The target is a pentapeptide repeat-containing protein from Streptomyces.

Target sequence: MSTSPAPARRPHWPHCRRGADPTTDPVGCCGIHVPGYTTCLAHLDDRGRNTYLASLTPGADIDHRGTPFTQNLLQSLLRSLRDPTTGKPHLGKAWFSRATFTGPAHFDGARFAGGALFHEATFTHDARFDSVTFSDHAEFGGGDLHGRRHVQRGDVREGRRVPRGEVRQ

Starting nanobody sequence: EVQLVESGGGLVQPGGSLRLSCAASDYTFSRYDMGWYRQAPGKGREFVAAIYITGLTYYADSVKGRFTISRDNSKNTVYLQMNSLRAEDTAVYYCAAWSWRTDDVAYWGQGTQVTVSS

Predicted complex (target, then binder):
């Protein structure tokens, strides 16, 4: 069910370009390159993806702007960042601007120790942020709002902007 | 509002080196992807190098291997080390900070001149 957003706006970062077509979609996949590769996390082969995920530890900074996440890919990413003492994801800076989430996106209980950016992210199903802690800046909105988001009434250490287009709970 | 101030430009002979600096005035500097563009006389502004918030770097093909971008978030400064300079590197060099919302450059510096004399 994942589809590229209609706008052909070129990201300013080096992007995957999977599926680019000069006539219908000259930009292709907007997912930022994984360091050392020319594709985003979603379009790495299994070996590259597993190598990247194995390199993560709780509290790591991540940048997956523009990346198309299936439910399974997101779950694998968050599992790789799980703090063993809490059983919940622990992220540093976490950039998901313009990412797309084609299934339920469950961030429940996650801790974002750095800035969390979901600007222009697209959720086609429920997005859950129950009991999430944002220790720093968090940005939402501006994305394609096909699904619902459950923005929880959790700990926000710094003021959160309410971007245009935020989905209702 | 972010102000970006470049320094380190000047006159240099071919094969020489320069290091450009771009100081930012904003406490939120670490939340911006940063980069360098350049504009030669009579030409459009062209991309040179970028450094992203995670440290990932990207270079125009014309400068790969000769230029290195880096950042020091504690000093709100981005650097461009330019080695093996050529006449075609002559340009005004601009520091840029990308908008986190729209993928457009949100802030430009005023530019610093680099002249590589033949």
């Amino acid at each position: 069910m994942s589809t590229s957003p209609a706008p052909a706006r070129r990201p300013h970062w080096p992007h995957c370009r999977r599926g680019a077509d000069p006539t219908t979609d000259p930009v292709g996949c907007c997912g930022i390159h994984v360091p050392g590769y020319t594709t985003c996390l979603a379009h790495l082969d299994d070996r590259g993806r597993n190598t990247y995920l194995a390199s993560l530890t709780p509290g790591a900074d991540i940048d997956h702007r523009g990346t198309p996440f299936t439910q399974n890919l997101l779950q694998s990413l968050l599992r790789s960042l799980r703090d063993p003492t809490t059983g919940k994801p622990h992220l540093g800076k976490a950039w998901f601007s313009r990412a797309t989430f084609t299934g339920p996106a469950h961030f429940d209980g996650a801790r974002f120790a750095g800035g969390a950016l979901f600007h222009e992210a697209t959720f086609t199903h429920d997005a859950r942020f129950d009991s999430v802690t944002f220790s720093d800046h968090a940005e939402f909105g501006g994305g394609d709002l096909h699904g619902r988001r459950h923005v929880q009434r959790g700990d926000v250490r710094e003021g959160r902007r309410v971007p245009r287009g935020e989905v209702r709970q | 509002e972010v102000q970006l101030v470049e320094s380190g430009g000047g006159l240099v002979q071919p094969g020489g080196s320069l290091r450009l600096s771009c100081a930012a005035s904003d406490y939120t500097f670490s939340r911006y992807d940063m980069g360098w563009y350049r504009q030669a006389p009579g030409k459009g502004r062209e991309f040179v190098a970028a450094i992203y918030i995670t440290g990932l770097t990207y270079y125009a093909d014309s400068v790969k291997g000769r230029f290195t971008i880096s950042r020091d978030n504690s000093k709100n400064t981005v650097y461009l080390q330019m080695n093996s300079l050529r006449a075609e590197d002559t340009a005004v060099y601009y520091c840029a900070a990308w908008s986190w919302r729209t993928d457009d450059v949100a802030y430009w510096g005023q530019g610093t001149q680099v002249t590589v004399s033949s």

All structures and effects on binding here are computed, not measured, and reflect how a structure prediction model judges the interface.

The first variant changes the binder's Arg31 to Gly in CDR1 and Asp103 to Asn in CDR3, and the predicted effect is negative. Each substitution removes a charge, but neither this variant nor the starting nanobody is placed reliably on the target, so no contacts can explain the result. The starting sequence remains the template, the design on which further substitutions are made.

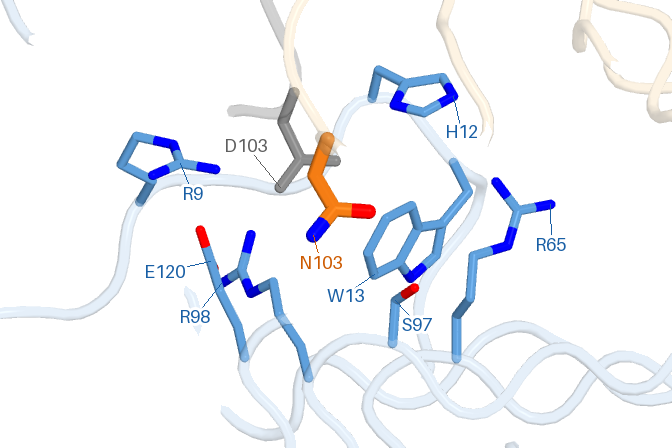
Asp103 to Asn is shown with target Arg9, His12, Trp13 and Arg98, with the old side chain gray, the new one orange and target residues blue. These views use one predicted model apiece and draw its polar contacts as dashes; only those that persist from model to model count as bonds in the text.

With Ser99 to Thr and Thr102 to Ile, both in CDR3, predicted affinity decreases. The pair adds bulk and hydrophobic surface to the loop, but the binding mode is still too uncertain to interpret. Neither is kept.

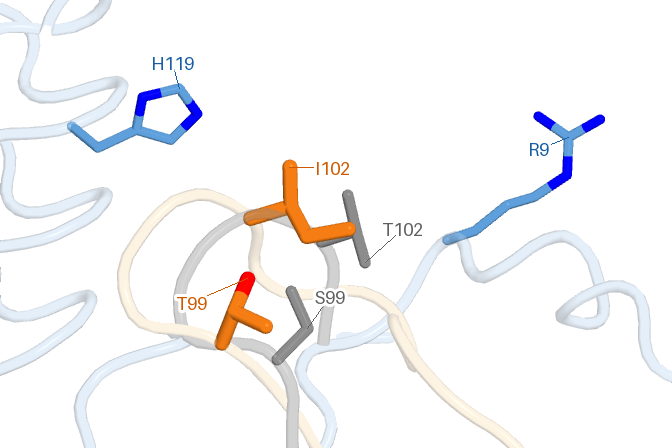
Ser99 to Thr and Thr102 to Ile are shown with target Arg9 and His119.

Combining Arg31 to Leu in CDR1 with Tyr58 to Asn in CDR2 has a large positive predicted effect. The nanobody now adopts a defined position, with Leu31 against target Lys93, Trp95 and Gly115, while Asn58 makes no consistent contact. Removing a positive charge near Lys93 may help, as may shrinking residue 58, but this variant cannot separate the two. It becomes the template.

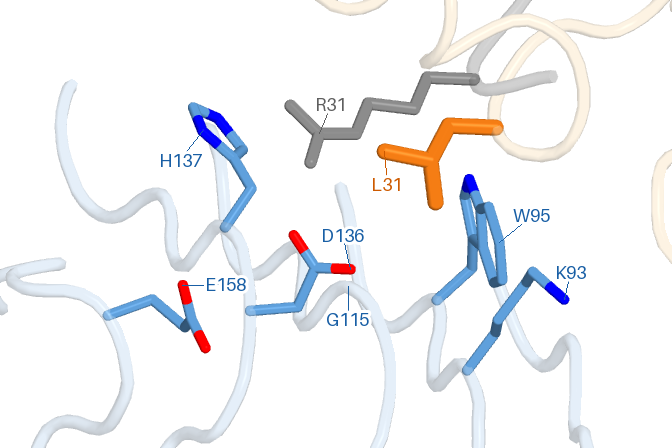
Arg31 to Leu is shown with target Lys93, Trp95 and Gly115.

Leu31 to Asn, together with Asp104 to Glu in CDR3, increases predicted affinity. Where leucine lies against three target residues, Asn31 only grazes Lys93 and Trp95, and residue 104 has no stable partner in either form. The contacts do not explain the gain, though they suggest that position 31 need not be hydrophobic. Both substitutions are carried forward.

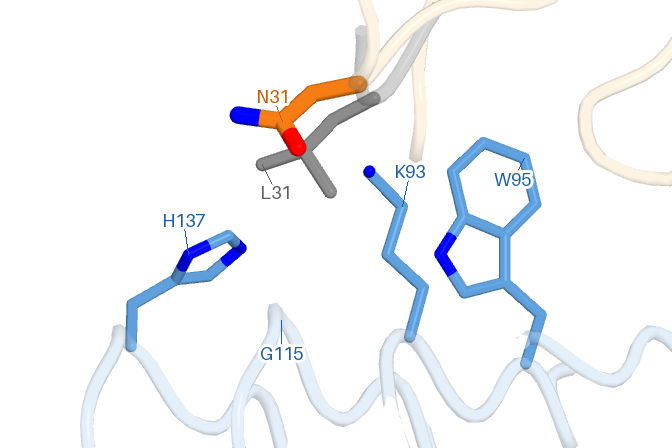
Leu31 to Asn is shown with target Lys93, Trp95, Gly115 and His137.

Changing Tyr52 to Asn in CDR2 sharply decreases predicted affinity. The tyrosine rests against target Trp13 and Pro14, whereas the asparagine hydrogen-bonds to target Asp63. The binder's Asn58 also gains a hydrogen bond to the backbone of target His12. Polar groups must shed water to pair up, so these bonds may repay too little for the nonpolar contact given up. The template is unchanged.

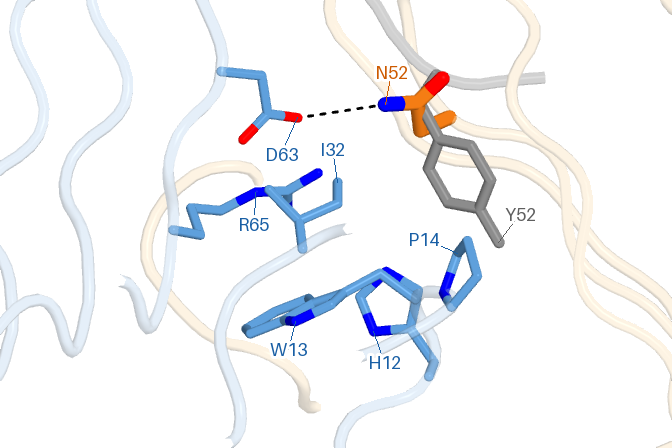
Tyr52 to Asn is shown with target Trp13, Pro14 and Asp63.

For Ser30 to Asp with Asp33 to Arg, both in CDR1, the predicted effect is negative. Although close to the like-charged target Asp63, Asp33 forms a salt bridge with target Arg65 and a hydrogen bond with His12. With Arg33 the nanobody docks differently, and the new side chain bonds to the target backbone at Leu53, Leu56 and Ser80. Residue 30 loses its faint contact with target Lys93. Charge reversal beside Arg65 plausibly displaces the binder, though it is not tested alone. Both substitutions are dropped.

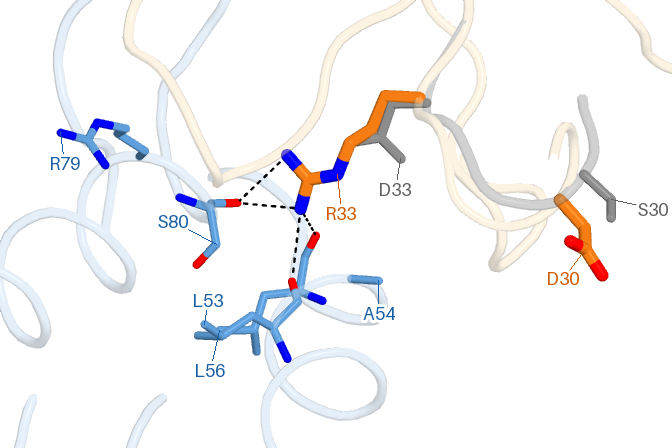
Ser30 to Asp and Asp33 to Arg are shown with target Leu53, Leu56 and Ser80, the old binder overlaid on the new pose.

Ile53 to Trp in CDR2 leaves predicted affinity essentially unchanged. Isoleucine already contacts target Asp63, Lys93 and Trp95. Tryptophan keeps these, reaches Asp61 and Ile62, and hydrogen-bonds to Asp63. Why the wider footprint brings no benefit is not apparent from the contacts, and the template retains Ile53.

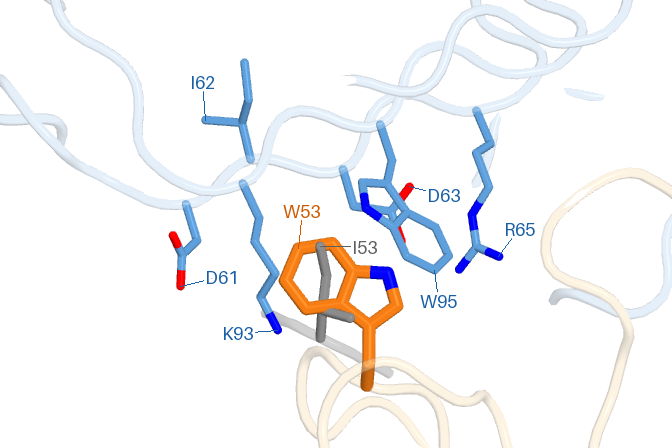
Ile53 to Trp is shown with target Asp61, Ile62, Asp63, Lys93 and Trp95.

The next variant changes Tyr52 to Thr, and predicted affinity increases. In place of the ring's packing against target Trp13 and Pro14, threonine only brushes those residues, Ile32 and Arg65. The gains appear elsewhere: binder Asn58 bonds to the backbone of target His12 and lies against Trp13, and binder Trp98 hydrogen-bonds to His12. A smaller residue may let its neighbors settle onto this target loop. Size cannot be everything, since asparagine is also small and also brings the Asn58 bond; threonine's methyl group may suit the partly nonpolar surroundings better. Thr52 joins the template.

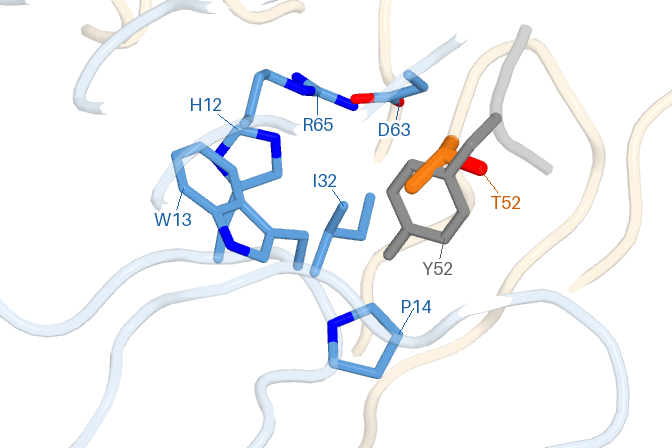
Tyr52 to Thr is shown with target His12, Trp13, Pro14, Ile32 and Arg65.

Leu56 to Ala and Asn58 to Asp, both in CDR2, together have a strongly negative predicted effect. Leu56 covers target Pro14, Ile32, His33 and Pro35, while alanine scarcely reaches Pro14 and His33. Asp58 keeps contact with Pro14 but loses Trp13 and the His12 backbone bond. Other contacts rearrange, and the bond from binder Trp98 to His12 disappears. Uncovering a largely hydrophobic patch and loosening the hold on His12 could both contribute. The variant is set aside.

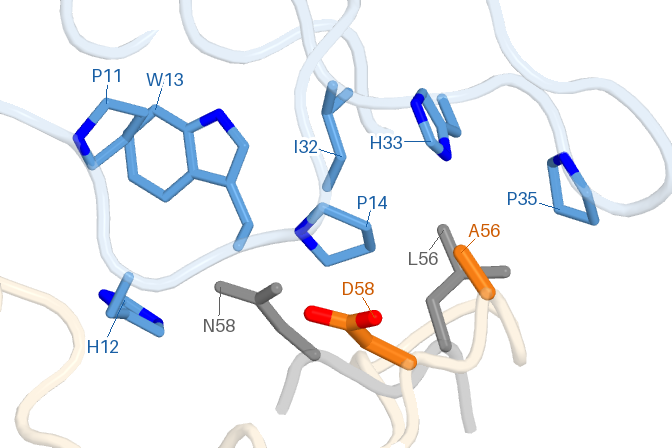
Leu56 to Ala and Asn58 to Asp are shown with target His12, Trp13, Pro14, Ile32, His33 and Pro35.

The predicted effect of Trp100 to Tyr in CDR3 is neutral. Either ring lies against target Trp95, Leu117 and His137, which suggests that this surface accepts an aromatic face without needing the larger indole. The template keeps Trp100.

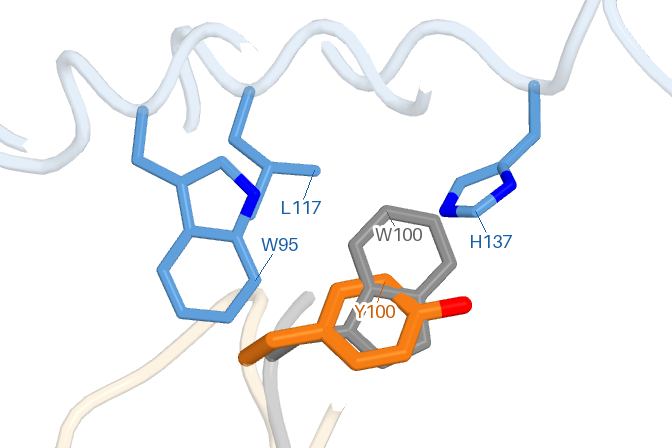
Trp100 to Tyr is shown with target Trp95, Leu117 and His137.

When Ala50 to Tyr in CDR2 accompanies Asp103 to Leu in CDR3, predicted affinity decreases greatly. Asp103 forms salt bridges with target Arg9 and Arg98 and a hydrogen bond with His12. Leucine touches target Trp13, Ser97, Arg98 and His119 but can replace none of those polar bonds. Tyr50 adds Trp13 to alanine's contact with His12, while binder Asp33 and Trp98 both lose their bonds to that histidine. Lost charge pairing and crowding around His12 are both plausible causes. Neither substitution is retained.

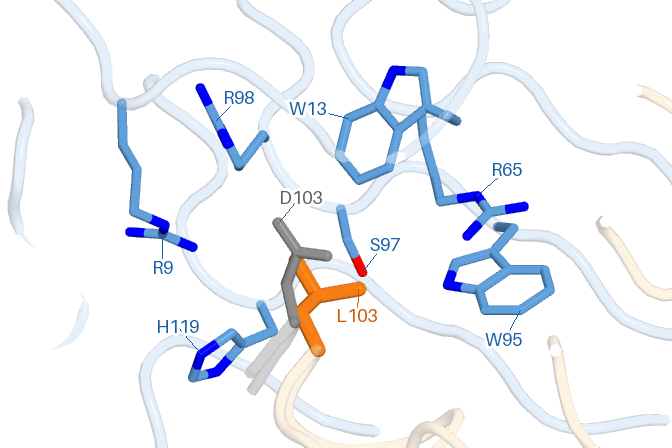
Asp103 to Leu is shown with target Arg9, Trp13, Ser97, Arg98 and His119.

Ile53 to Trp, now made on the template carrying Thr52, has a positive predicted effect. Here isoleucine contacts only target Trp95. Tryptophan adds Asp61, Asp63 and Lys93 and hydrogen-bonds to Asp63, a suitable acceptor for its ring NH. The template for the earlier, neutral attempt differs only at position 52, so the value of this substitution depends on its neighbor. Perhaps Thr52 seats the loop where only a larger side chain can span the patch. Trp53 is carried forward.

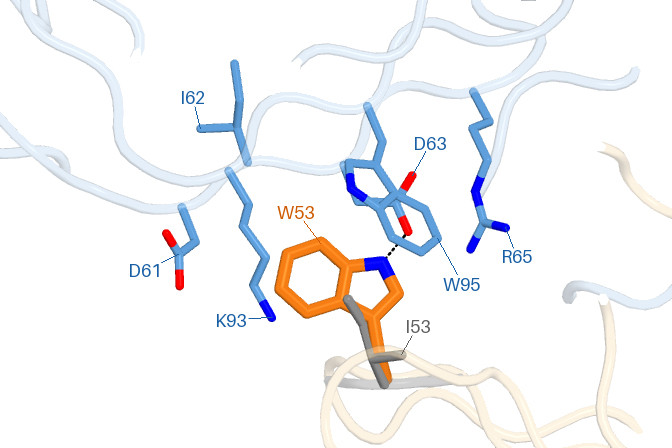
Ile53 to Trp is shown with target Asp61, Asp63, Lys93 and Trp95.

Reverting Trp53 to Ile and Asn58 to Tyr produces a large decrease in predicted affinity. Residue 53 again touches only target Trp95. Tyr58 keeps asparagine's contacts and also presses against target His12, but the binder shifts. Its Ala50 and Trp98 lose their packing and hydrogen bond, respectively, with His12, and its Leu56 leaves target His33. New bonds from binder Ser30 to target Lys93 do not compensate. The loss is larger than the gain from Trp53 alone, suggesting that bulk at 58 carries its own cost. The template stands.

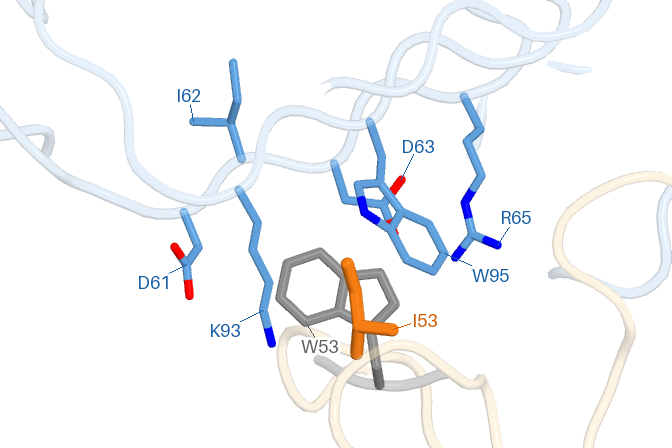
Trp53 to Ile is shown with target Asp61, Asp63, Lys93 and Trp95.

With Trp53 to Phe, the predicted effect is negative. Phenylalanine still meets target Asp63, Lys93 and Trp95, but it no longer reaches Asp61 and has no side-chain donor for Asp63. An aromatic ring alone therefore seems unable to match tryptophan's reach and hydrogen bond, and Trp53 stays.

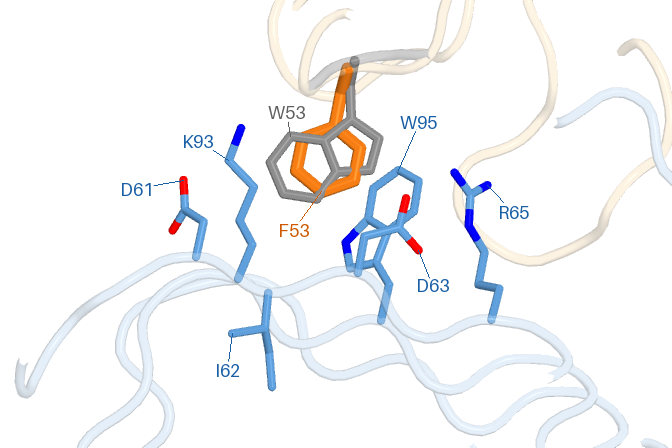
Trp53 to Phe is shown with target Asp61, Asp63, Lys93 and Trp95.

Pairing Trp53 to Arg with Arg101 to Lys in CDR3 decreases predicted affinity. Arginine might seem a natural partner for target Asp61 and Asp63, yet it contacts only Trp95. Lys101 keeps the positive charge but gives up the salt bridge to target Glu139 and rests against His137. Either loss could matter, and a bond gained between binder Asp103 and target His12 does not offset them. The variant is not adopted.

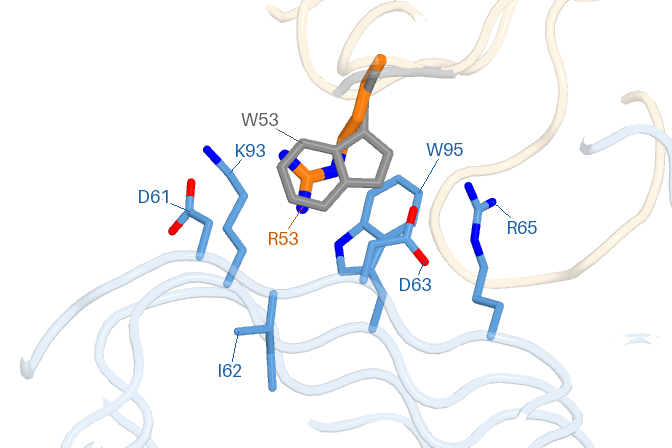
Trp53 to Arg is shown with target Asp61, Asp63, Lys93 and Trp95.

The best design overall carries Arg31 to Asn, Tyr52 to Thr, Ile53 to Trp, Tyr58 to Asn and Asp104 to Glu. Its predicted affinity is far higher than the starting nanobody's, and its interface is modelled with confidence.

Final sequence: EVQLVESGGGLVQPGGSLRLSCAASDYTFSNYDMGWYRQAPGKGREFVAAITWTGLTNYADSVKGRFTISRDNSKNTVYLQMNSLRAEDTAVYYCAAWSWRTDEVAYWGQGTQVTVSS

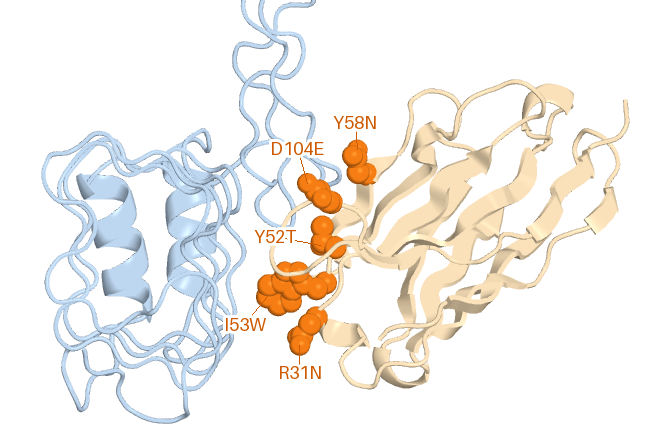
The whole final complex is shown with the target pale blue, the binder pale orange and the side chains that differ from the start as orange spheres.

The predictions favor a binder that closely surrounds target His12, Trp13 and Pro14, using hydrogen bonds from Asp33, Asn58 and Trp98, a small Ala50, and Thr rather than Tyr or Asn at 52. Hydrophobic Leu56 covers the adjoining patch. Around target Trp95 they favor Trp53, provided Thr52 is present, and accept Trp or Tyr at 100, while binder Asn31 hydrogen-bonds to target Lys93. Salt bridges complete the interface, from binder Asp33 to target Arg65, Asp103 to Arg9 and Arg98, and Arg101 to Glu139.

Single substitutions argue against Asn at 52 and Phe at 53. On the less direct evidence of paired substitutions, the predictions also disfavor bulky rings at 50 or 58, a shortened side chain at 56, Asp at 58, Arg at 53, Lys at 101, and loss of the negative charge at 33 or 103.